The target is a glycoside-hydrolase family GH114 TIM-barrel domain-containing protein from Leptotrichia wadei.

Target sequence: MVLLNPKEFRDVDDFYNYLKNTDYDLLLIEPSHSGKYMTKEQIESLKRKKNGAKRIVIAYFSIGEAGGYRDFWKPEWKNKATRPSWIVGENPNWADDYIVKYWSPEWRKIVKDYQKRLDDMGVDGYMLDTVDTYYNFEVKSEKSGEIIN

Starting minibinder: EDELRRIVRRILEFLSLLDPNHNRIIIVPDRRGSDVSLVIVIHDRDSDEFELYVRYRGRLYTFRYR

Computed backbone of the complex, before any changes:
Amino acid sequence: MVLLNPKEFRDVDDFYNYLKNTDYDLLLIEPSHSGKYMTKEQIESLKRKKNGAKRIVIAYFSIGEAGGYRDFWKPEWKNKATRPSWIVGENPNWADDYIVKYWSPEWRKIVKDYQKRLDDMGVDGYMLDTVDTYYNFEVKSEKSGEIIN
Amino acid sequence: EDELRRIVRRILEFLSLLDPNHNRIIIVPDRRGSDVSLVIVIHDRDSDEFELYVRYRGRLYTFRYR
Repeated sequence: MVLLNPKEFRDVDDFYNYLKNTDYDLLLIEPSHSGKYMTKEQIESLKRKKNGAKRIVIAYFSIGEAGGYRDFWKPEWKNKATRPSWIVGENPNWADDYIVKYWSPEWRKIVKDYQKRLDDMGVDGYMLDTVDTYYNFEVKSEKSGEIIN
Repeated sequence: EDELRRIVRRILEFLSLLDPNHNRIIIVPDRRGSDVSLVIVIHDRDSDEFELYVRYRGRLYTFRYR
């Protein structure tokens, strides 16, 4: 099972046209490119393969960490001095991905707004990524002692 | 088994951020190489229950929550 990402395509419409011509029974996709999302009509079209068979469309949803490329991201958040306290810092393993206090009211609102966007597009479901972010807030050590947050 | 229960509890915590509205297919990949390989969540709108199907160390577990 592989996430299909539009990164190597010109725009979201080119990615859509590529997806239309695949034979996958389940599409696991990032539905946006450069801030533009697939339309409801495009998503509905993807729910059928070229041979007419049903297809399931699942959208990527980072529910635990914030992408700095997303529409909700404000440019001043990239600077530690102007970053709100609910954004902890950049994930050291994934460029432009930020660890957030996922329990904060600000993040909860962003999540609900993003869910509404995906629901309005008509996707069949979500792939919830970054649920493991809670490890960033736990004290845990098996070797030399505890790591304190 | 403590790891499994902790992971399921954390998944339920993240699910609570979502508006429950439809029978949605939810896939949760594991990013840390834990013994959980796949979680599928089905929301039954009529009963307002979540069914979780969790593969942990090659075995399938089923959980039901409200």

Every structure and outcome here is computed rather than measured, with each edit's effect inferred from how a model rates the predicted interface.

What does F14P, in the binder's first helix, do to the starting design?

Prediction: Affinity falls in the model, so the starting design remains the reference, the best design so far. Binder Phe14 rests against the target's Ile63, Gly64, Tyr102, Val131 and Thr133, whereas the proline variant cannot be placed reliably on the target. Proline removes the aromatic ring and tends to break helices, and either effect could explain the loss.

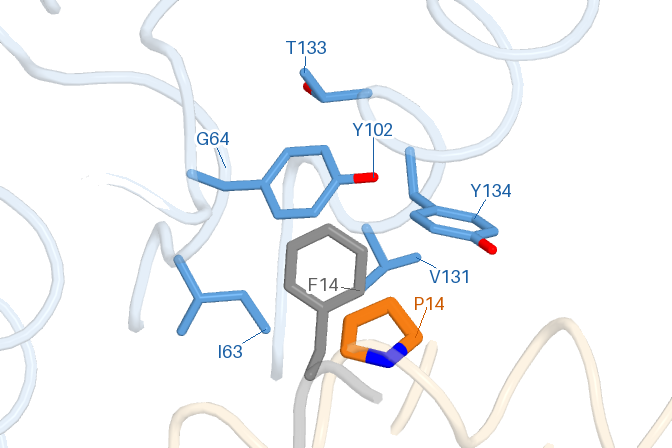
F14P beside target Ile63, Tyr102 and Val131, with the old side chain in gray, the new one in orange and target residues in blue. Only one of the repeated predictions is pictured each time, with dashes for its possible hydrogen bonds; the description keeps to bonds found in a majority of the models.

How does the binder fare with I7F, F14N, L17Q and L18S together?

Prediction: It is far less likely to bind, by the model, and the edits are dropped. Binder Ile7 has no lasting contact, but Leu17 meets target Ile63 and Arg108, and Leu18 meets target Phe61, Ile63, Gln115 and Tyr126. Making both leucines and Phe14 polar probably strips the binder of a hydrophobic face. No dependable complex emerges, and the edits cannot be judged separately.

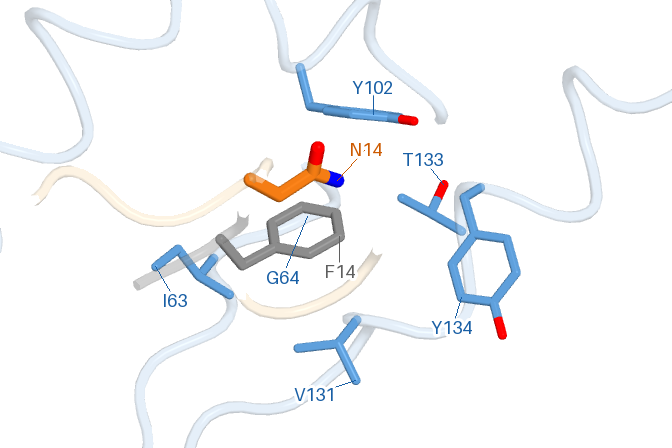
F14N, laid onto the earlier design's pose, near target Ile63, Tyr102 and Val131.

What follows from R32G, which removes a side chain from a binder loop?

Prediction: Modelled affinity holds about level, and the reference stays. Binder Arg32 lies against target Asp132 and Tyr135, while glycine keeps no regular contact. Those contacts appear to contribute little, a reminder that a residue can touch the target and still be dispensable.

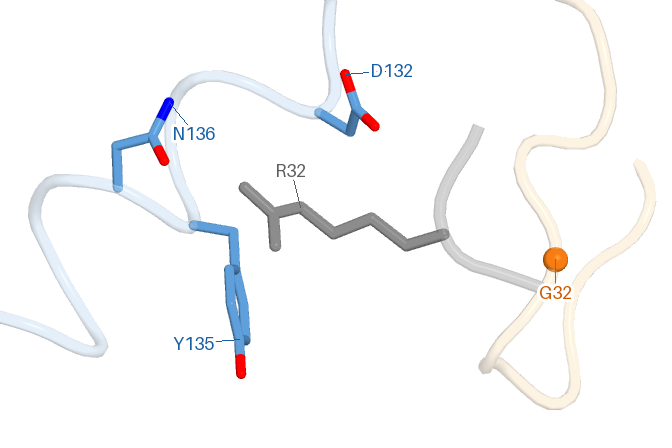
R32G with target Asp132, Tyr135 and Asn136.

And E3Q, near the beginning of the binder's first helix?

Prediction: The design is about as likely to bind as before, by the model, and the edit is not kept. Binder Glu3 has no consistent partner, and Gln3 only grazes target Tyr135. The negative charge seems unimportant this far out on the rim.

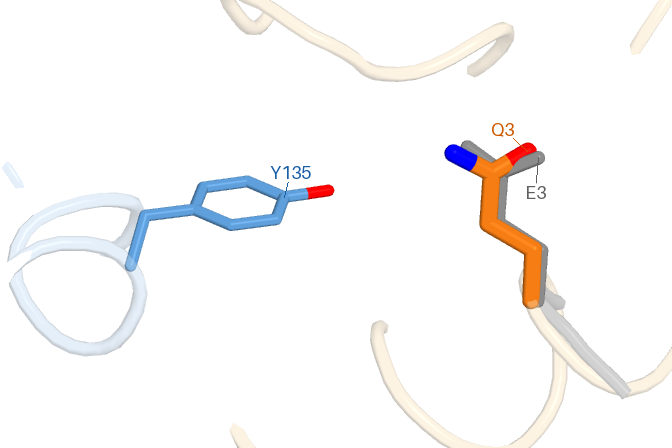
E3Q with target Tyr135.

What happens when L17K, V28N and R31F come together?

Prediction: Computed affinity falls steeply, leaving the reference unchanged. There, binder Leu17 touches target Ile63 and Arg108, Val28 in the binder's first strand touches target Val131, and binder Arg31 forms a salt bridge with target Asp129. The variant has no trustworthy placement. Losing two hydrophobic side chains and a charge pair is a plausible cause, though their shares are unknown.

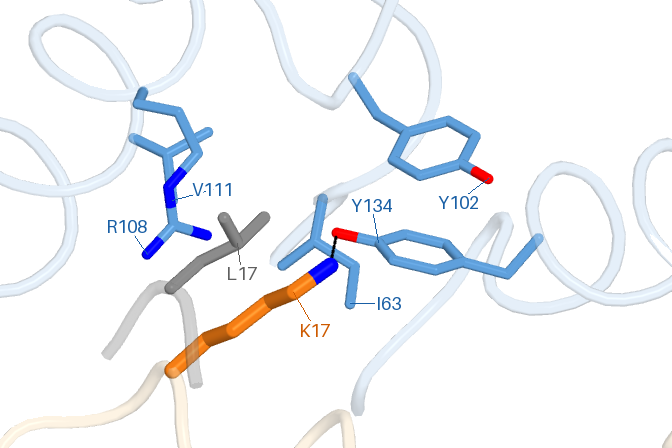
L17K among target Ile63, Arg108 and Val111.

Where do L18H, I26V, I27R and V28F take the design?

Prediction: The model finds it less likely to bind, and nothing is carried forward. In the reference, binder Ile27 makes backbone hydrogen bonds with target Tyr126 and Leu128, pairing strand with strand. On either side, binder Ile26 leans on those same target residues and Val28 on target Val131. Changes in size and charge along this strand, or the more polar histidine at 18, may spoil the fit, but the variant's position is too uncertain to tell.

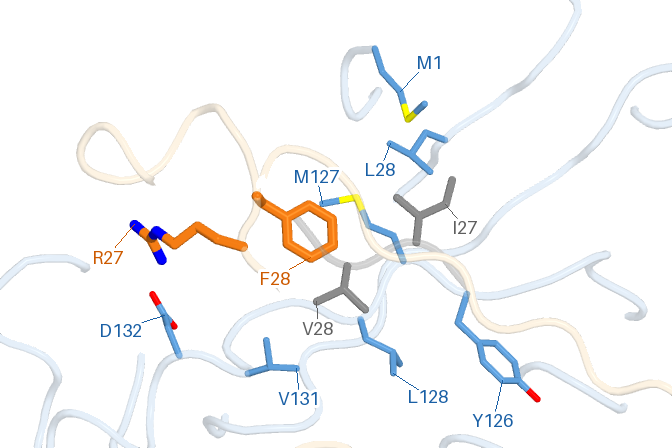
I27R and V28F, laid onto the earlier design's pose, with target Met1, Tyr126, Leu128 and Val131.

What about L18F alone, one hydrophobic side chain for another?

Prediction: Binding becomes far less likely, by the model, so leucine stays. Binder Leu18, in the loop just after the helix, nestles among target Phe61, Ile63, Gln115 and Tyr126. With phenylalanine, the model finds no convincing arrangement. Since this edit stands alone, it suggests a pocket that selects for shape and has too little room for a rigid ring.

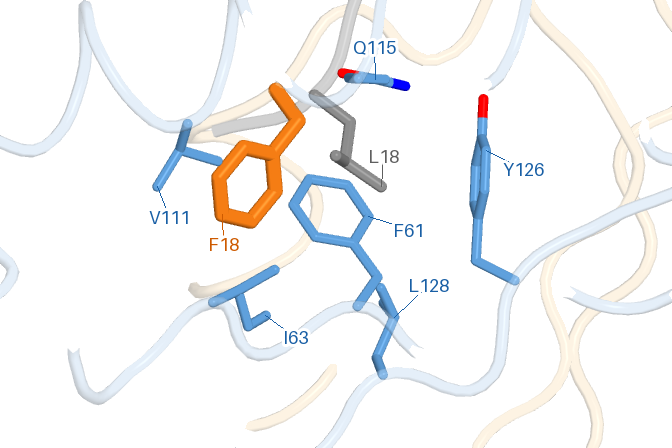
L18F among target Phe61, Ile63, Gln115 and Tyr126.

What is the effect of S16Y, D19E and R24K?

Prediction: Modelled affinity rises, and this design becomes the reference. Binder Tyr16, like the serine before it, only brushes target Arg108. Binder Glu19 retains the salt bridge to target Lys112 and the backbone hydrogen bond to Gln115, and its longer side chain now lies along that lysine. Binder Lys24 keeps the salt bridge to target Asp119 and the contact with Tyr126, adding contact with Gly125 and a hydrogen bond to the backbone of Val123. The same charges with a different reach may fit better, although no edit is tested alone.

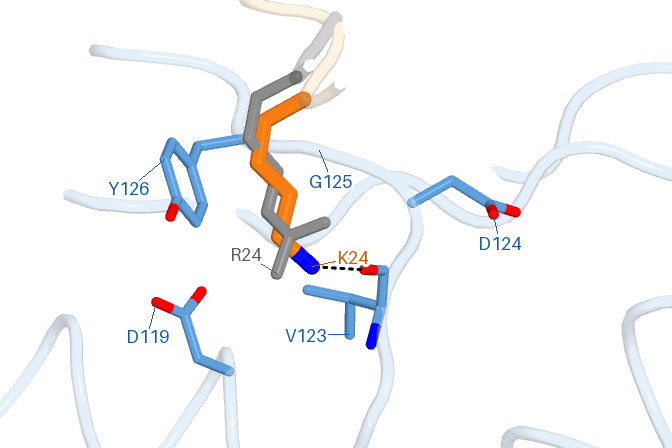
R24K with target Asp119, Val123, Gly125 and Tyr126.

How does D46E, in a binder loop, compare with this reference?

Prediction: Expected affinity is essentially unchanged, and Asp46 stays. Neither acid makes a sustained contact with the target, so the extra length presumably has nothing to act on.

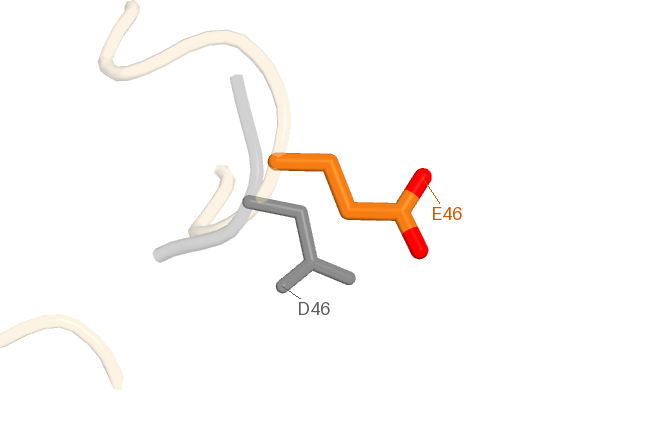
D46E, with no target residue close enough to be drawn.

What comes of combining F14W, L18V, N21K and R31K?

Prediction: By the model, binding is about equally likely, and the reference stands. Binder Trp14 covers the same patch as phenylalanine and adds a hydrogen bond to the backbone of target Val131. Binder Val18 loses target Phe61 but makes backbone hydrogen bonds to Lys112 and Gln115, while binder Glu19 lets go of both. Binder Lys21 gives up asparagine's hydrogen bonds to target Asp119 and Tyr126, and binder Lys31 reaches target Val131. Gains and losses may cancel.

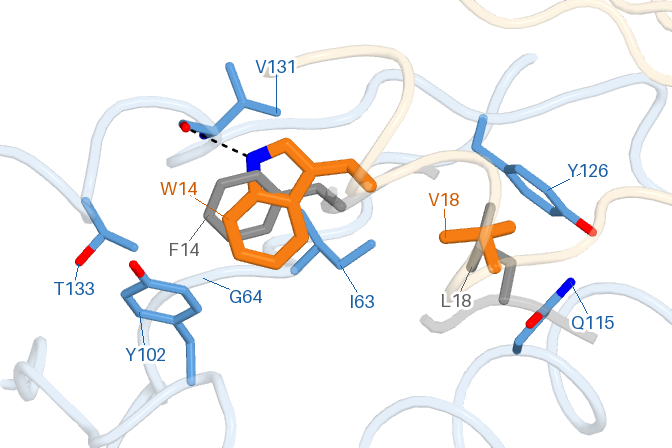
F14W and L18V with target Ile63, Tyr102, Tyr126 and Val131.

How do R6N, Y16D, E19D and I27Y play out?

Prediction: Computed affinity falls, and the set is discarded. Binder Asn6 loses arginine's salt bridge to target Glu138. Yet binder Asp16 gains one to target Arg108, Asp19 preserves glutamate's contacts, and Tyr27 keeps the strand pairing while trading target Ile58 for target Leu28 and Met127. With so much gained or retained, the contacts do not clearly explain the decline.

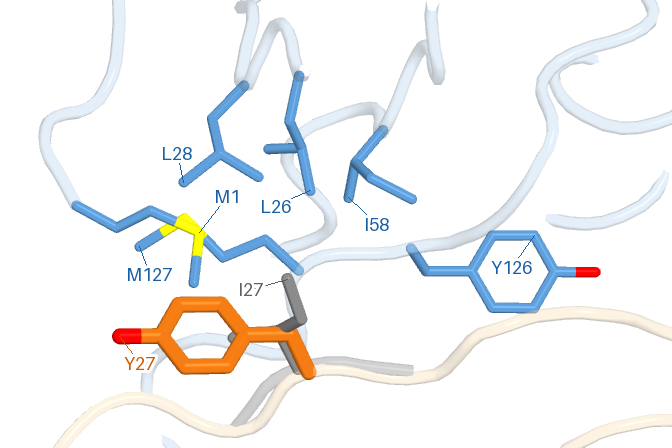
I27Y with target Met1, Leu28, Ile58 and Met127.

What do R6K, L18M and I27A do as a group?

Prediction: The design is much less likely to bind, by the model, and the reference holds. Binder Lys6 does not keep the salt bridge to target Glu138. Binder Met18 reaches target Leu128 but leaves Phe61, and binder Leu17 comes away from target Ile63. Binder Ala27 retains the backbone hydrogen bonds but no longer touches target Met1 or Ile58. Thinner hydrophobic packing is a likely contributor, and strand pairing evidently does not make up for the losses.

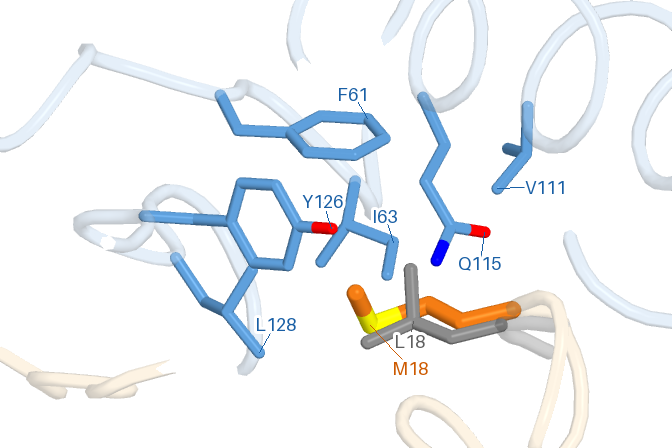
L18M among target Phe61, Ile63, Tyr126 and Leu128.

What should we expect from L15V, I27F, P29M and D48G?

Prediction: The model rates this design more likely to bind, and all four edits enter the reference. Binder Phe27 keeps target Met1 and Ile58 and extends to target Leu26 and Met127. Binder Met29 lies against target Met127 and Asp129 and adds a backbone hydrogen bond with Leu128, plausibly through the amide hydrogen that proline lacks. Binder position 15 still only skims target Leu128, and position 48 stays out of contact, so the strand edits are the likelier contributors. The gain comes despite lost salt bridges from binder Arg10 and Lys24 to target Glu138 and Asp119, respectively.

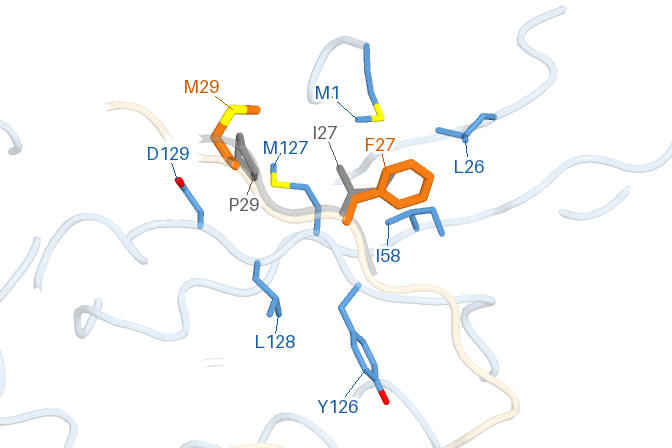
I27F and P29M with target Leu26, Ile58, Met127, Leu128 and Asp129.

What does the charge reversal D30R do, just past the binder's first strand?

Prediction: Modelled affinity hardly moves, and the edit is left behind. Binder Asp30 has only a glancing contact with target Val131, and arginine finds no stable partner. The sign of the charge seems to matter little here.

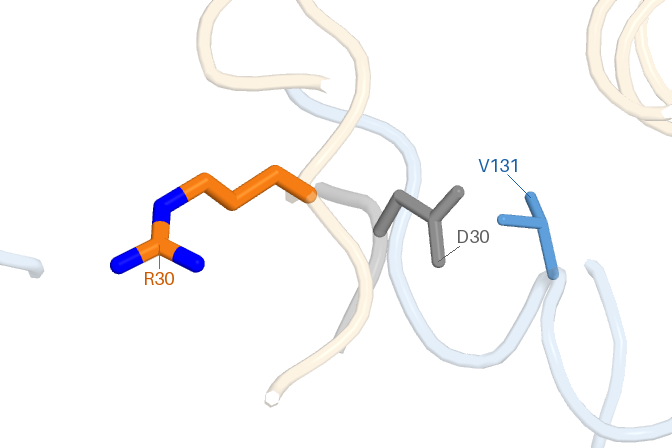
D30R with target Val131.

And D30Y, at the same position?

Prediction: Computed affinity rises, and Tyr30 joins the reference. Where aspartate scarcely met the target, the binder's tyrosine both rests against target Tyr134 and hydrogen bonds to it. Binder Arg10 also regains its salt bridge to target Glu138, while binder Arg32 parts from target Asp132. This single edit earns the credit, probably because a ring bearing a hydroxyl suits the neighboring tyrosine.

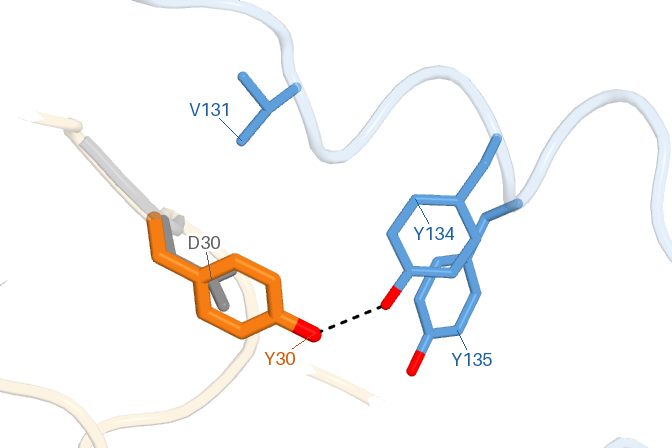
D30Y with target Val131, Tyr134 and Tyr135.

What happens when E19D, K24R, F27I and M29P restore four starting residues?

Prediction: There is a large fall in predicted affinity, so the reference is retained. Binder Asp19 loses target Lys112, and binder Arg24 merely brushes target Asp124 in place of lysine's contacts with Asp119, Val123, Gly125 and Tyr126. Binder Ile27 touches target Met1 instead of target Leu26, Ile58 and Met127, and binder Pro29 forfeits the backbone hydrogen bond with target Leu128. This supports the four replaced residues as a group, without ranking them.

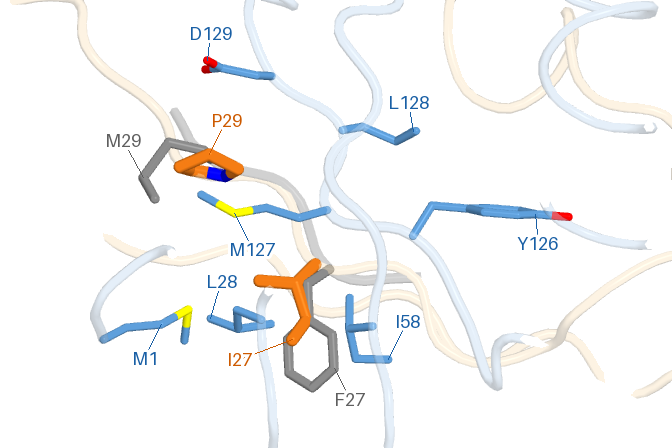
F27I and M29P with target Met1, Ile58, Met127 and Leu128.

How does the design respond to L17T, L18Q and F27L?

Prediction: It becomes far less likely to bind, by the model, and none of the edits is kept. Binder Thr17 loses target Ile63 and Arg108, and binder Gln18 retains only target Gln115 from leucine's pocket. Binder Leu27 keeps the strand pairing and target Met127 but loses target Leu26 and Ile58. The binder also shifts, its Arg9 replacing Arg10 as the partner of target Glu138. The lost hydrophobic contacts probably help hold it in position.

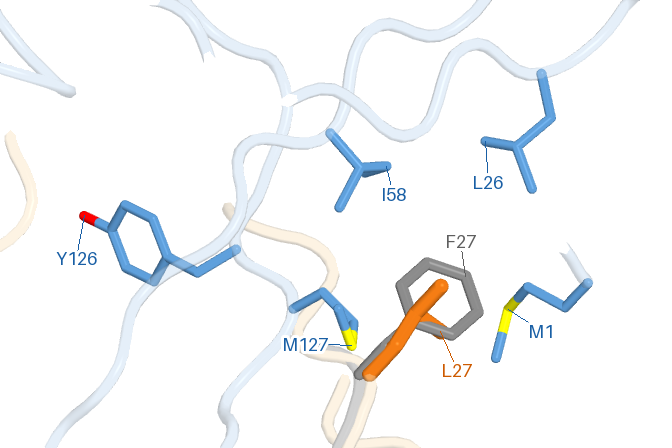
F27L with target Leu26, Ile58, Tyr126 and Met127.

What results from F14W, L18V, K24Y and Y30D?

Prediction: Modelled affinity falls sharply, and the reference stays. Binder Trp14 again hydrogen bonds to the backbone of target Val131, but binder Val18 and Tyr24 each keep only target Tyr126, and binder Asp30 loses target Tyr134. New hydrogen bonds from binder His22 to target Asp119 and Tyr126 apparently do not compensate. F14W and L18V were tolerated earlier in different company, which casts suspicion on positions 24 and 30, though the smaller valine may cost something here too.

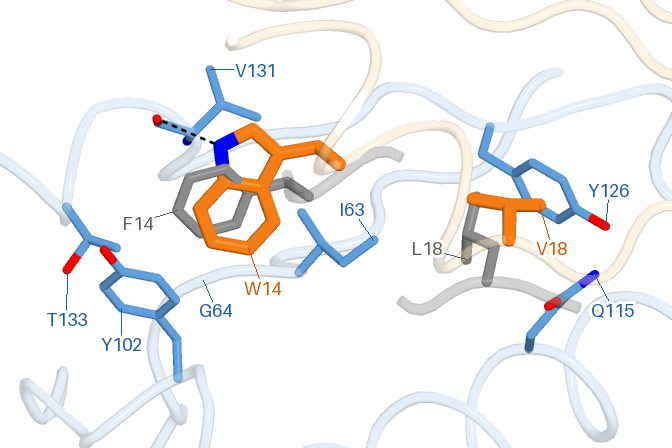
F14W and L18V beside target Ile63, Gln115, Tyr126 and Val131.

The best design overall is the reference reached with D30Y, which also carries L15V, S16Y, D19E, R24K, I27F, P29M and D48G. Its interface is confidently predicted, and by the model it is far more likely to bind than the starting design.

Final sequence: EDELRRIVRRILEFVYLLEPNHNKIIFVMYRRGSDVSLVIVIHDRDSGEFELYVRYRGRLYTFRYR

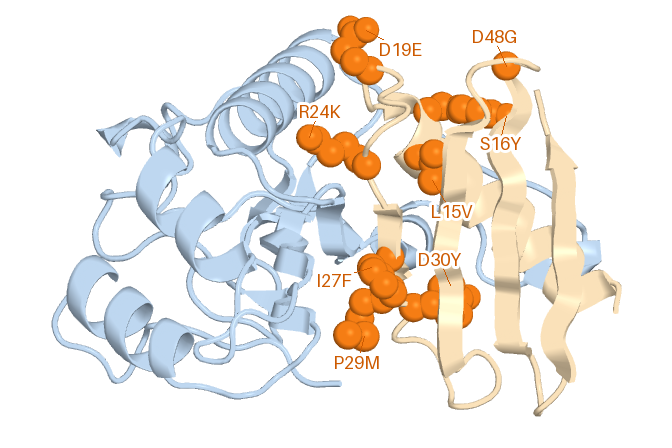
The whole final complex, with the target in pale blue, the binder in pale orange and side chains that differ from the start as orange spheres.

What, then, does this target want from a binder? The predictions favor a hydrophobic face of Phe14, Leu17 and Leu18 around target Ile63, with Leu18 reaching target Phe61 and Tyr126. They also favor a nonpolar strand at binder positions 25 to 29, paired by its backbone with target Asp124, Tyr126 and Leu128. Along it, Phe27 and Met29 do well together, the first covering target Leu26, Ile58 and Met127 and the second extending the pairing.

Around this core, the model prefers binder Glu19 beside target Lys112 and binder Lys24 beside the backbone of target Val123, both supported only in combination. Binder Tyr30 against target Tyr134 is supported on its own. The edits tried singly at binder positions 3, 32 and 46 make little difference. The predictions argue against proline at 14, phenylalanine at 18, and combinations that make the hydrophobic face polar or shrink the side chain at 27.